# Editing a nanobody against a DUF982 domain-containing protein

A helical leucine, its greasy side chain flanked by an aspartate and a lysine, marked the site where the starting nanobody met its target, a DUF982 domain-containing protein. All structures and binding outcomes here were predicted, and none was measured.

Target sequence: MEYGDWNNPVIVDLDGIGHFAIITNALDAANCMSEDWPVNGGPAMDEAVLVCLDAVLGKVSAERSRKAFLEAAREAGLSVRPDSGSLH

Starting nanobody: EVQLVESGGGLVQPGGSLTLSCAASGFTLRSYSLAWYRQAPGKKRELVAGISDEGNTEYMDSVKGRFTISRDNAKNSVYLQMNSLRAEDTAVYYCAAWTSEDDYPSRYWGQGTLVTVSS

Modelled complex:
Amino acid sequence: MEYGDWNNPVIVDLDGIGHFAIITNALDAANCMSEDWPVNGGPAMDEAVLVCLDAVLGKVSAERSRKAFLEAAREAGLSVRPDSGSLH
Amino acid sequence: EVQLVESGGGLVQPGGSLTLSCAASGFTLRSYSLAWYRQAPGKKRELVAGISDEGNTEYMDSVKGRFTISRDNAKNSVYLQMNSLRAEDTAVYYCAAWTSEDDYPSRYWGQGTLVTVSS
Repeated sequence: MEYGDWNNPVIVDLDGIGHFAIITNALDAANCMSEDWPVNGGPAMDEAVLVCLDAVLGKVSAERSRKAFLEAAREAGLSVRPDSGSLH
Repeated sequence: EVQLVESGGGLVQPGGSLTLSCAASGFTLRSYSLAWYRQAPGKKRELVAGISDEGNTEYMDSVKGRFTISRDNAKNSVYLQMNSLRAEDTAVYYCAAWTSEDDYPSRYWGQGTLVTVSS
């Protein structure tokens, strides 16, 4: 298992008009926040980038990087869909 | 004053080798994670290699087996040994140091050193 792989991928709407990215790991999350974020970052995004890089290196859990990414997305006002289509 | 300073870039032929160095001043690298990034003209900056404070390493797939990241805490430095260089390795290479500890997360970047792989 590669460091930083998420068991539960996240779908994010980066531009609000249906250009979705599927983020499956901490490295893709860090790249997304660094290169494709639609707004200037805030404190949650700044922290999430660092947490994601540490997850790539095995220093923190992949789940922690996923949670940090979700918080950064909430800060940015992005529509995010965790790997849950279930309404059971 | 906190600085990261890269050196060792230059012009090299395909198949050649270079060693990049990055020295920190104003802080101690021992407890930091370290990485090399690169940015080719017109492309996004990408992670090339990383090494944790505990010595765990990761490499992008295209450089595995050709590049080696290492750290020398006594010299307060991080290195990138690049072998079997290819034209697509041409880029400005940056070192980075970071910690995500709760109390004071921080990240530092170097200024970059240019590597050109050309006949």

Numbering is sequential along each chain, not by an antibody scheme. That leucine, target L57, lay against the binder's CDR2 and against W98 of CDR3. CDR3 also covered target L50 and L53, while the framework reached target L27, E35 and D36.

## R30->S + T99->Q + R107->Q

In CDR3, R107 rested on target L50 and T99 grazed it; R30 in CDR1 had no steady partner. The edited binder was expected to bind less avidly than the start. It had no reliable pose, and lost cover over target L50 was one possible cause.

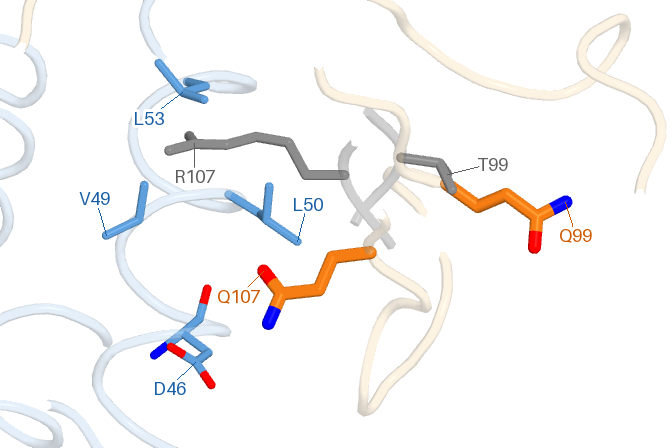
R107->Q and T99->Q near target D46, V49, L50 and L53, with old side chains gray, new ones orange and target residues blue. In every panel, a dashed line is a polar contact in that particular model; the text follows the consensus of the predictions, so the two can differ.

## S33->Y + S100->K + S106->E

S33 in CDR1 and S100 in CDR3 hydrogen-bonded to target D54, and S106 brushed target L50. This variant was predicted to bind less tightly than the start. It could not be placed with confidence; the larger side chains may have crowded the aspartate.

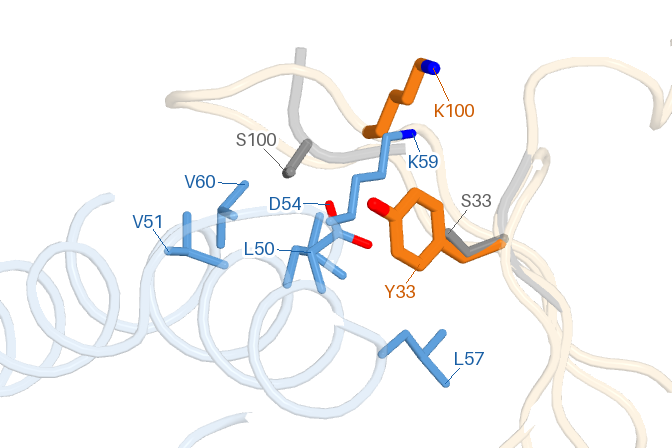
S33->Y and S100->K, laid onto the earlier pose, near target L50, D54 and L57.

## S52->T + T99->G + E101->P + R107->L

S52 in CDR2 lay against target L57. In CDR3, R107 and, faintly, T99 touched target L50, while E101 had no partner. Predicted affinity rose over the start, making this the best design so far.

T52 kept the contact with target L57, G99 grazed target L50, L107 skimmed target V49, L50 and L53, and P101 stayed free. Some contacts disappeared, including the S33 hydrogen bond, so the interface did not explain the gain. Glycine and proline may have favored a useful loop shape.

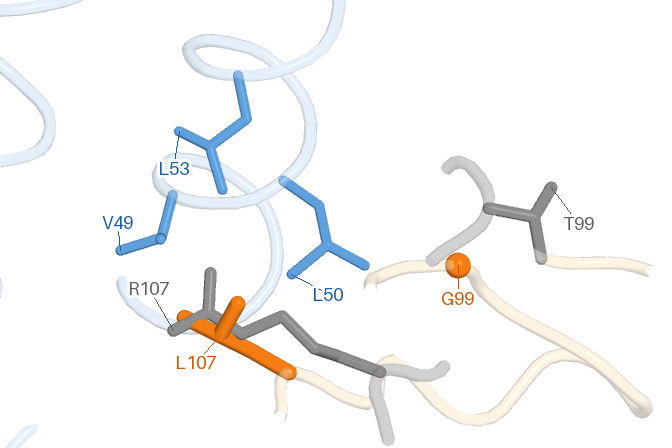
R107->L and T99->G beside target V49, L50 and L53.

## I51->M + D53->K + G99->D + S106->Y

In CDR2, D53 formed a salt bridge with target K59 and I51 grazed target L57; G99 and S106 brushed target L50. Built into the best design so far, these edits greatly loosened modelled binding. No dependable pose emerged. Lysine facing lysine plausibly turned attraction into repulsion.

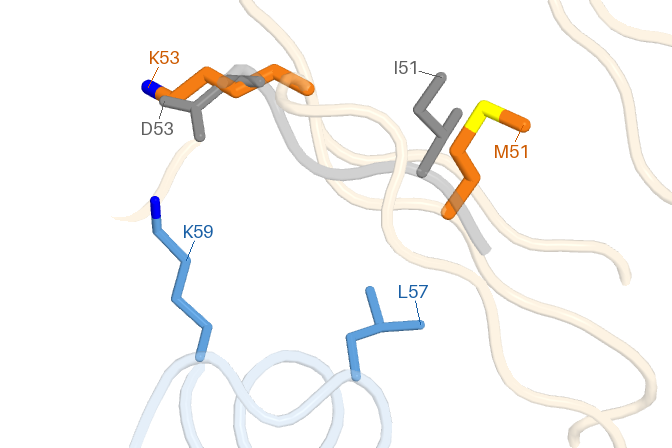
D53->K and I51->M near target L57 and K59.

## S100->R + D103->G + S106->A

Within CDR3, S100 and S106 only skimmed target L50, and D103 made no lasting contact. The new binder was expected to bind more avidly than the best design so far, and replaced it.

R100 formed a salt bridge with target E47 and lay along target L50, while P105 gained contact with target D46. G103 stayed free and A106 remained marginal. Arginine's long stem and charged tip probably suited a leucine beside an acid, despite the like charge of nearby target R64, although this edit was not tested alone.

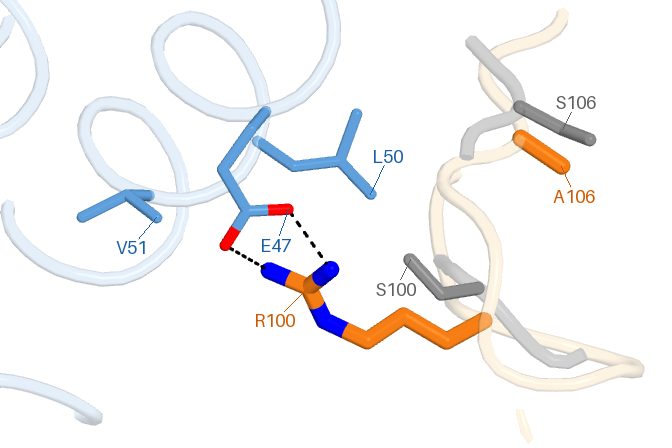
S100->R and S106->A beside target E47, L50 and V51.

## E58->R + G99->Y + P105->S

E58 in CDR2 leaned on target Y3 and L57. P105 sat against target D46 and L50, and G99 grazed the latter. This variant was predicted to bind far less tightly than the best design so far.

R58 touched target M1 and L57, while Y99 and S105 hardly reached target L50. Framework Y37 replaced binder L47 against target L27. Losing the proline's snug fit may have contributed.

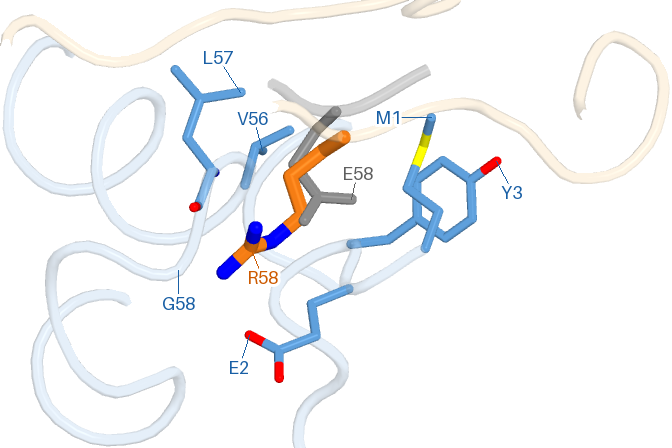
E58->R near target M1, Y3 and L57.

## D53->L + E58->Q + P105->Q

D53 paired with target K59, E58 touched target Y3 and L57, and P105 covered target D46 and L50. Computed affinity fell sharply relative to the best design so far.

Q58 kept both neighbors, but the new leucine could not form the salt bridge, and Q105 retained only target L50. That pointed to binder positions 53 and 105 as the likelier causes.

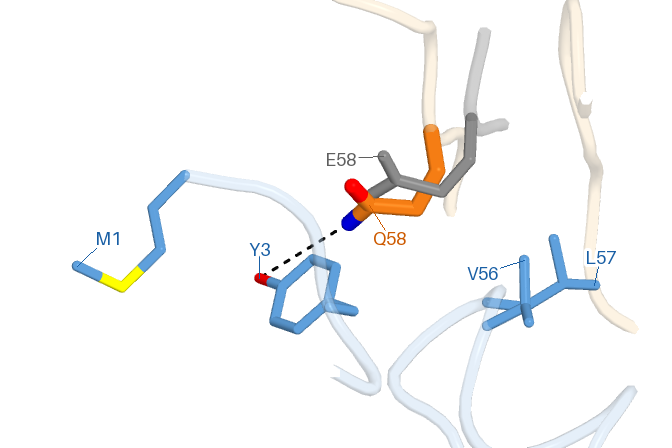
E58->Q near target M1, Y3, V56 and L57.

## I51->V + G99->T + P105->E

I51 and G99 lightly touched target L57 and L50 respectively, and P105 rested on target D46 and L50. In the best design so far, these edits loosened predicted binding.

V51 and T99 stayed peripheral, and binder L47 left target L27. E105 still met target L50 but brought negative charge close to target E47, which may have outweighed new packing by R100 and L107.

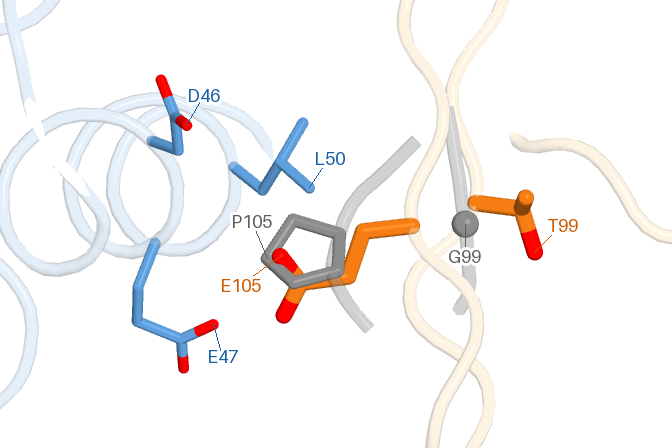
P105->E and G99->T beside target D46, E47 and L50.

## S33->P + G50->I + R100->Y + A106->F

R100 bridged to target E47 and covered target L50, which A106 grazed. S33 and CDR2's G50 lay at the edge of target L57. This binder was expected to bind far less avidly than the best design so far. Its placement was uncertain; it had lost the bridging charge, and extra bulk at small positions may have hurt too.

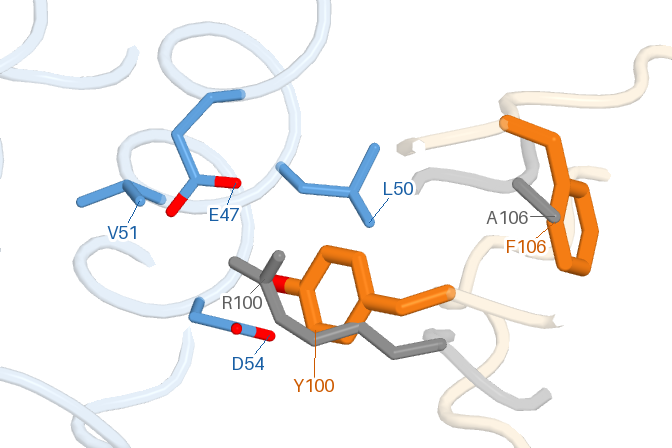
R100->Y and A106->F, laid onto the earlier pose, near target E47, L50 and D54.

## D53->L + W98->Y

W98 lay across target L50, L53 and L57 and hydrogen-bonded to target D54, while D53 paired with target K59. The variant was predicted to bind much less tightly than the best design so far, and had no trustworthy pose. Tyrosine probably could not match the indole's breadth and bonding geometry, and leucine offered no charge.

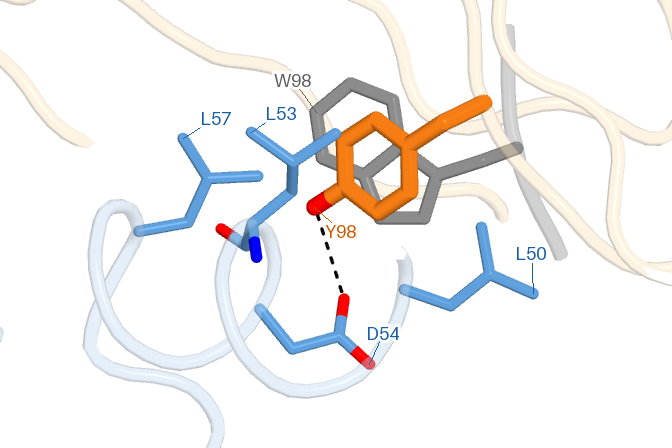
W98->Y among target L50, L53, D54 and L57.

## S33->H + G50->S + E58->D + G99->I

E58 rested on target Y3 and L57, S33 and G50 skirted that leucine, and G99 skirted target L50. Modelled affinity dropped far below that of the best design so far. With no settled pose, crowding at the small positions and aspartate's shorter reach were only guesses.

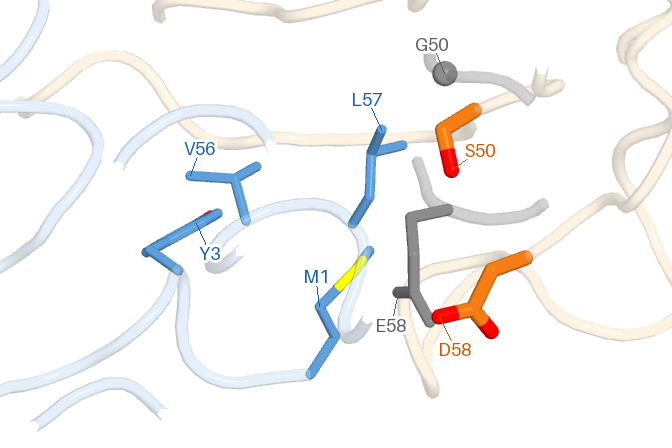
E58->D and G50->S near target M1, Y3, V56 and L57.

## G50->L + I51->E + G99->V + A106->G

G50 and I51 brushed target L57, as G99 and A106 did target L50. Added to the best design so far, the edits greatly weakened predicted binding and left no reliable pose. Position 51 usually faces a nanobody's core, so a charge there may have disturbed CDR2.

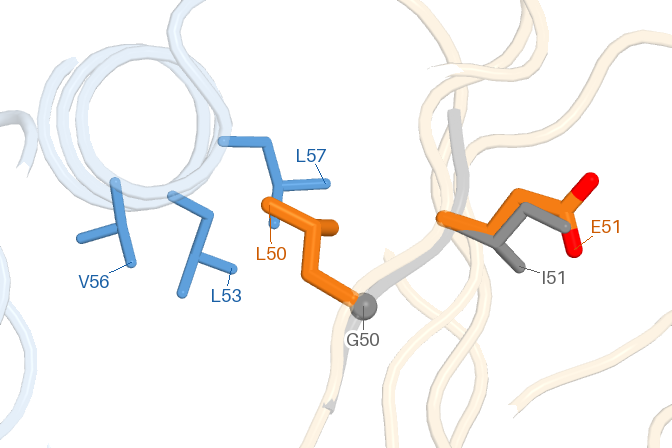
G50->L and I51->E, laid onto the earlier pose, near target L53, V56 and L57.

## S33->V + G99->M + R100->H

S33 grazed target D54, L57 and K59, G99 grazed target L50, and R100 engaged target E47 and L50. The resulting binder was expected to bind far less avidly than the best design so far. No clear arrangement emerged. Histidine, short and mostly neutral, was unlikely to sustain the salt bridge.

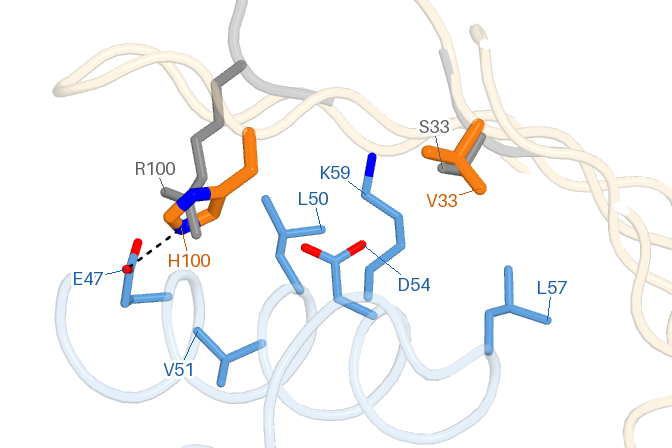
R100->H and S33->V near target E47, L50, D54 and K59.

## P101->V + L107->E

In CDR3, P101 had no steady partner and L107 leaned on target L53. This variant was predicted to bind more tightly than the best design so far, and was carried forward.

V101 remained free, and E107 only skimmed target V49 and L53. Elsewhere, framework K44 gained a salt bridge with target E35 and P105 reached target E47, while R45 lost a backbone hydrogen bond to target N31. The benefit therefore seemed indirect, perhaps a small shift in seating.

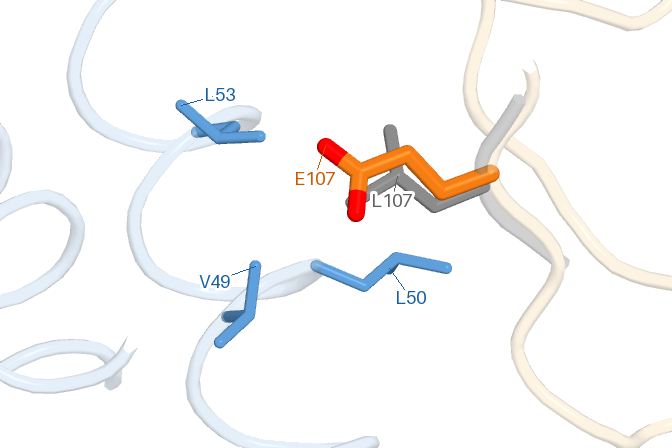
L107->E beside target V49, L50 and L53.

## I51->V + W98->F + R100->S

W98 covered target L53 and L57 and bonded to target D54, R100 held target E47 and L50, and I51 grazed target L57. Predicted affinity fell steeply from the best design so far, with no dependable pose. Phenylalanine lacks a hydrogen-bond donor and serine a charge, so both polar anchors were probably lost.

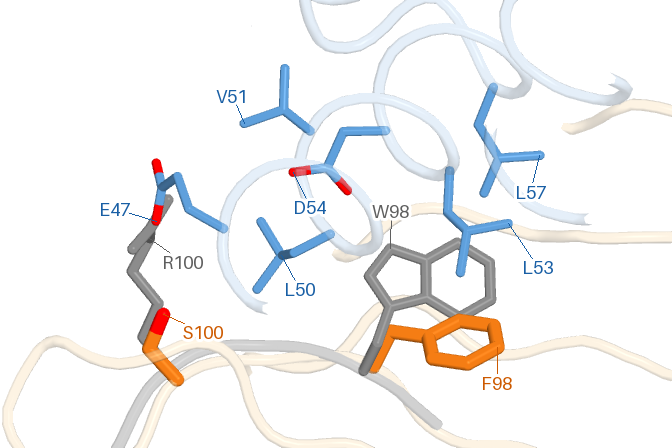
W98->F and R100->S, laid onto the earlier pose, near target E47, L53, D54 and L57.

## G50->E + D53->G + P105->L

G50 brushed target L57, D53 paired with target K59, and P105 nestled against target D46, E47 and L50. These edits greatly loosened the modelled binding of the best design so far. The pose was unresolved; the missing salt bridge, a crowded position 50 or an altered CDR3 could each have mattered.

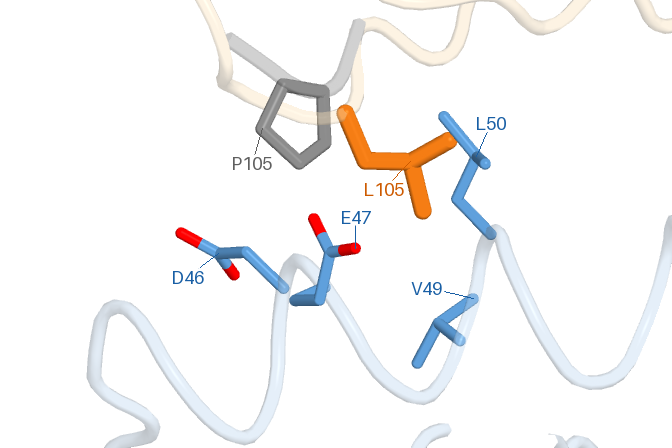
P105->L, laid onto the earlier pose, near target D46, E47 and L50.

## L34->Y + D53->W + R100->M

D53 and R100 formed salt bridges with target K59 and E47 respectively, whereas L34 in CDR1 had no regular target contact. This binder was expected to bind far less avidly than the best design so far. It could not be placed reliably, plausibly because both charges were gone.

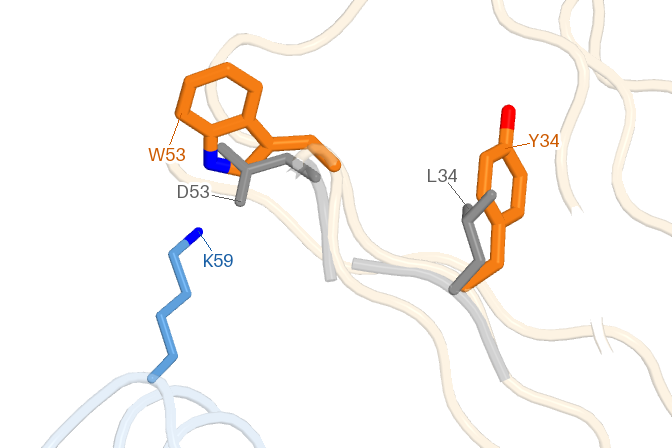
D53->W and L34->Y, shown with target K59.

## I51->L + T52->Y

In CDR2, T52 pressed on target L57 and I51 just reached it. The variant was predicted to bind far less tightly than the best design so far. No convincing pose appeared, and tyrosine may have been too large for a space that had accepted serine and threonine.

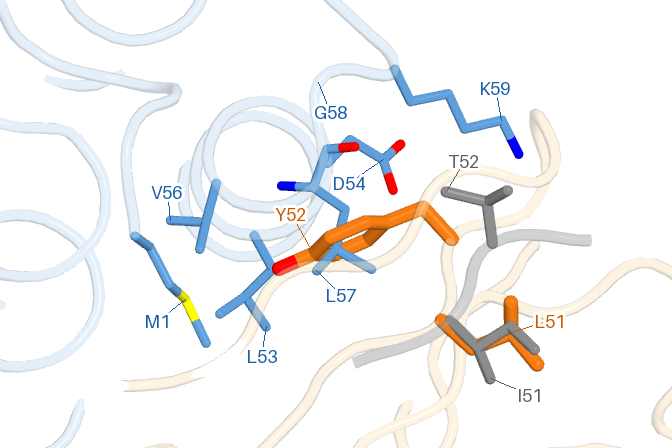
T52->Y and I51->L, laid onto the earlier pose, near target V56, L57 and K59.

## L29->I + E58->Q + Y104->S

E58 lay against target L57, while L29 in CDR1 and Y104 in CDR3 had no steady partners. Computed affinity rose above that of the best design so far, and the edits were kept.

Q58 hydrogen-bonded to the backbone of target E2 and rested on target Y3 and L57; I29 and S104 stayed off the interface. An amide can donate a hydrogen bond where a carboxylate cannot, which may have helped. However, E58->Q was never tested alone and had earlier appeared in a design that fared much worse.

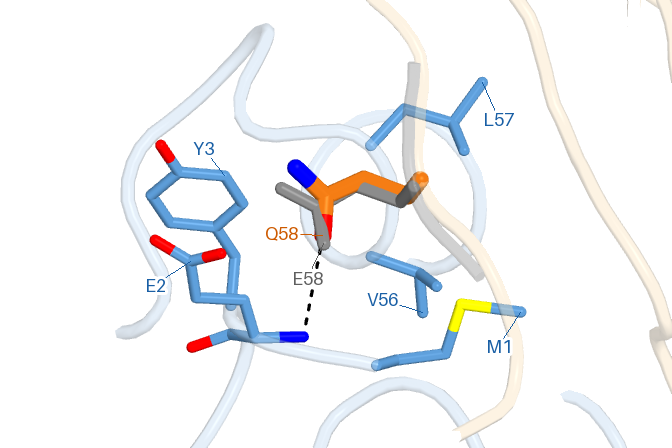
E58->Q beside target E2, Y3 and L57.

## What the target wanted from a binder

This last design was the best overall, with predicted binding far stronger than that of the start.

Final nanobody: EVQLVESGGGLVQPGGSLTLSCAASGFTIRSYSLAWYRQAPGKKRELVAGITDEGNTQYMDSVKGRFTISRDNAKNSVYLQMNSLRAEDTAVYYCAAWGRVDGSPAEYWGQGTLVTVSS

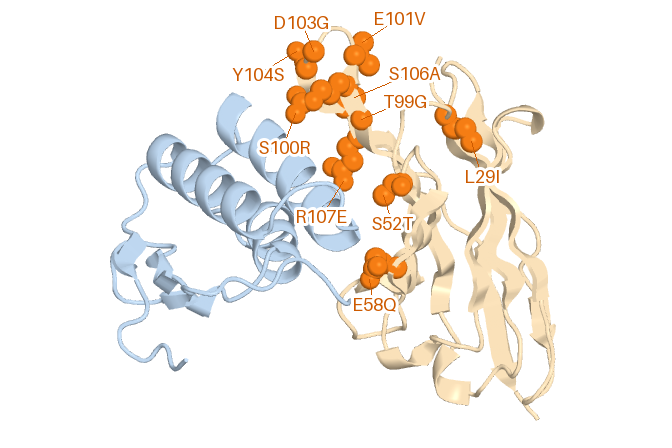
The final complex, with the target pale blue, the binder pale orange and side chains that differ from the start as orange spheres.

The predictions favored covering the target's leucine strip, L50, L53 and L57, while pairing with the charges around it. In CDR3, that meant tryptophan at 98 for packing and a hydrogen bond to target D54, arginine at 100 for target E47, and proline at 105 against target D46, E47 and L50. In CDR2, it meant a compact threonine at 52, aspartate at 53 for target K59, and glutamine at 58 near the target's N-terminus. Framework K44 added a salt bridge to target E35, and binder L47 covered target M1 and L27.

The predictions disfavored every design that replaced binder D53, W98, R100 or P105, altered I51, or enlarged S33, G50 or G99. Because edits always came in groups, these preferences were inferred from recurring patterns and were not established for any single residue.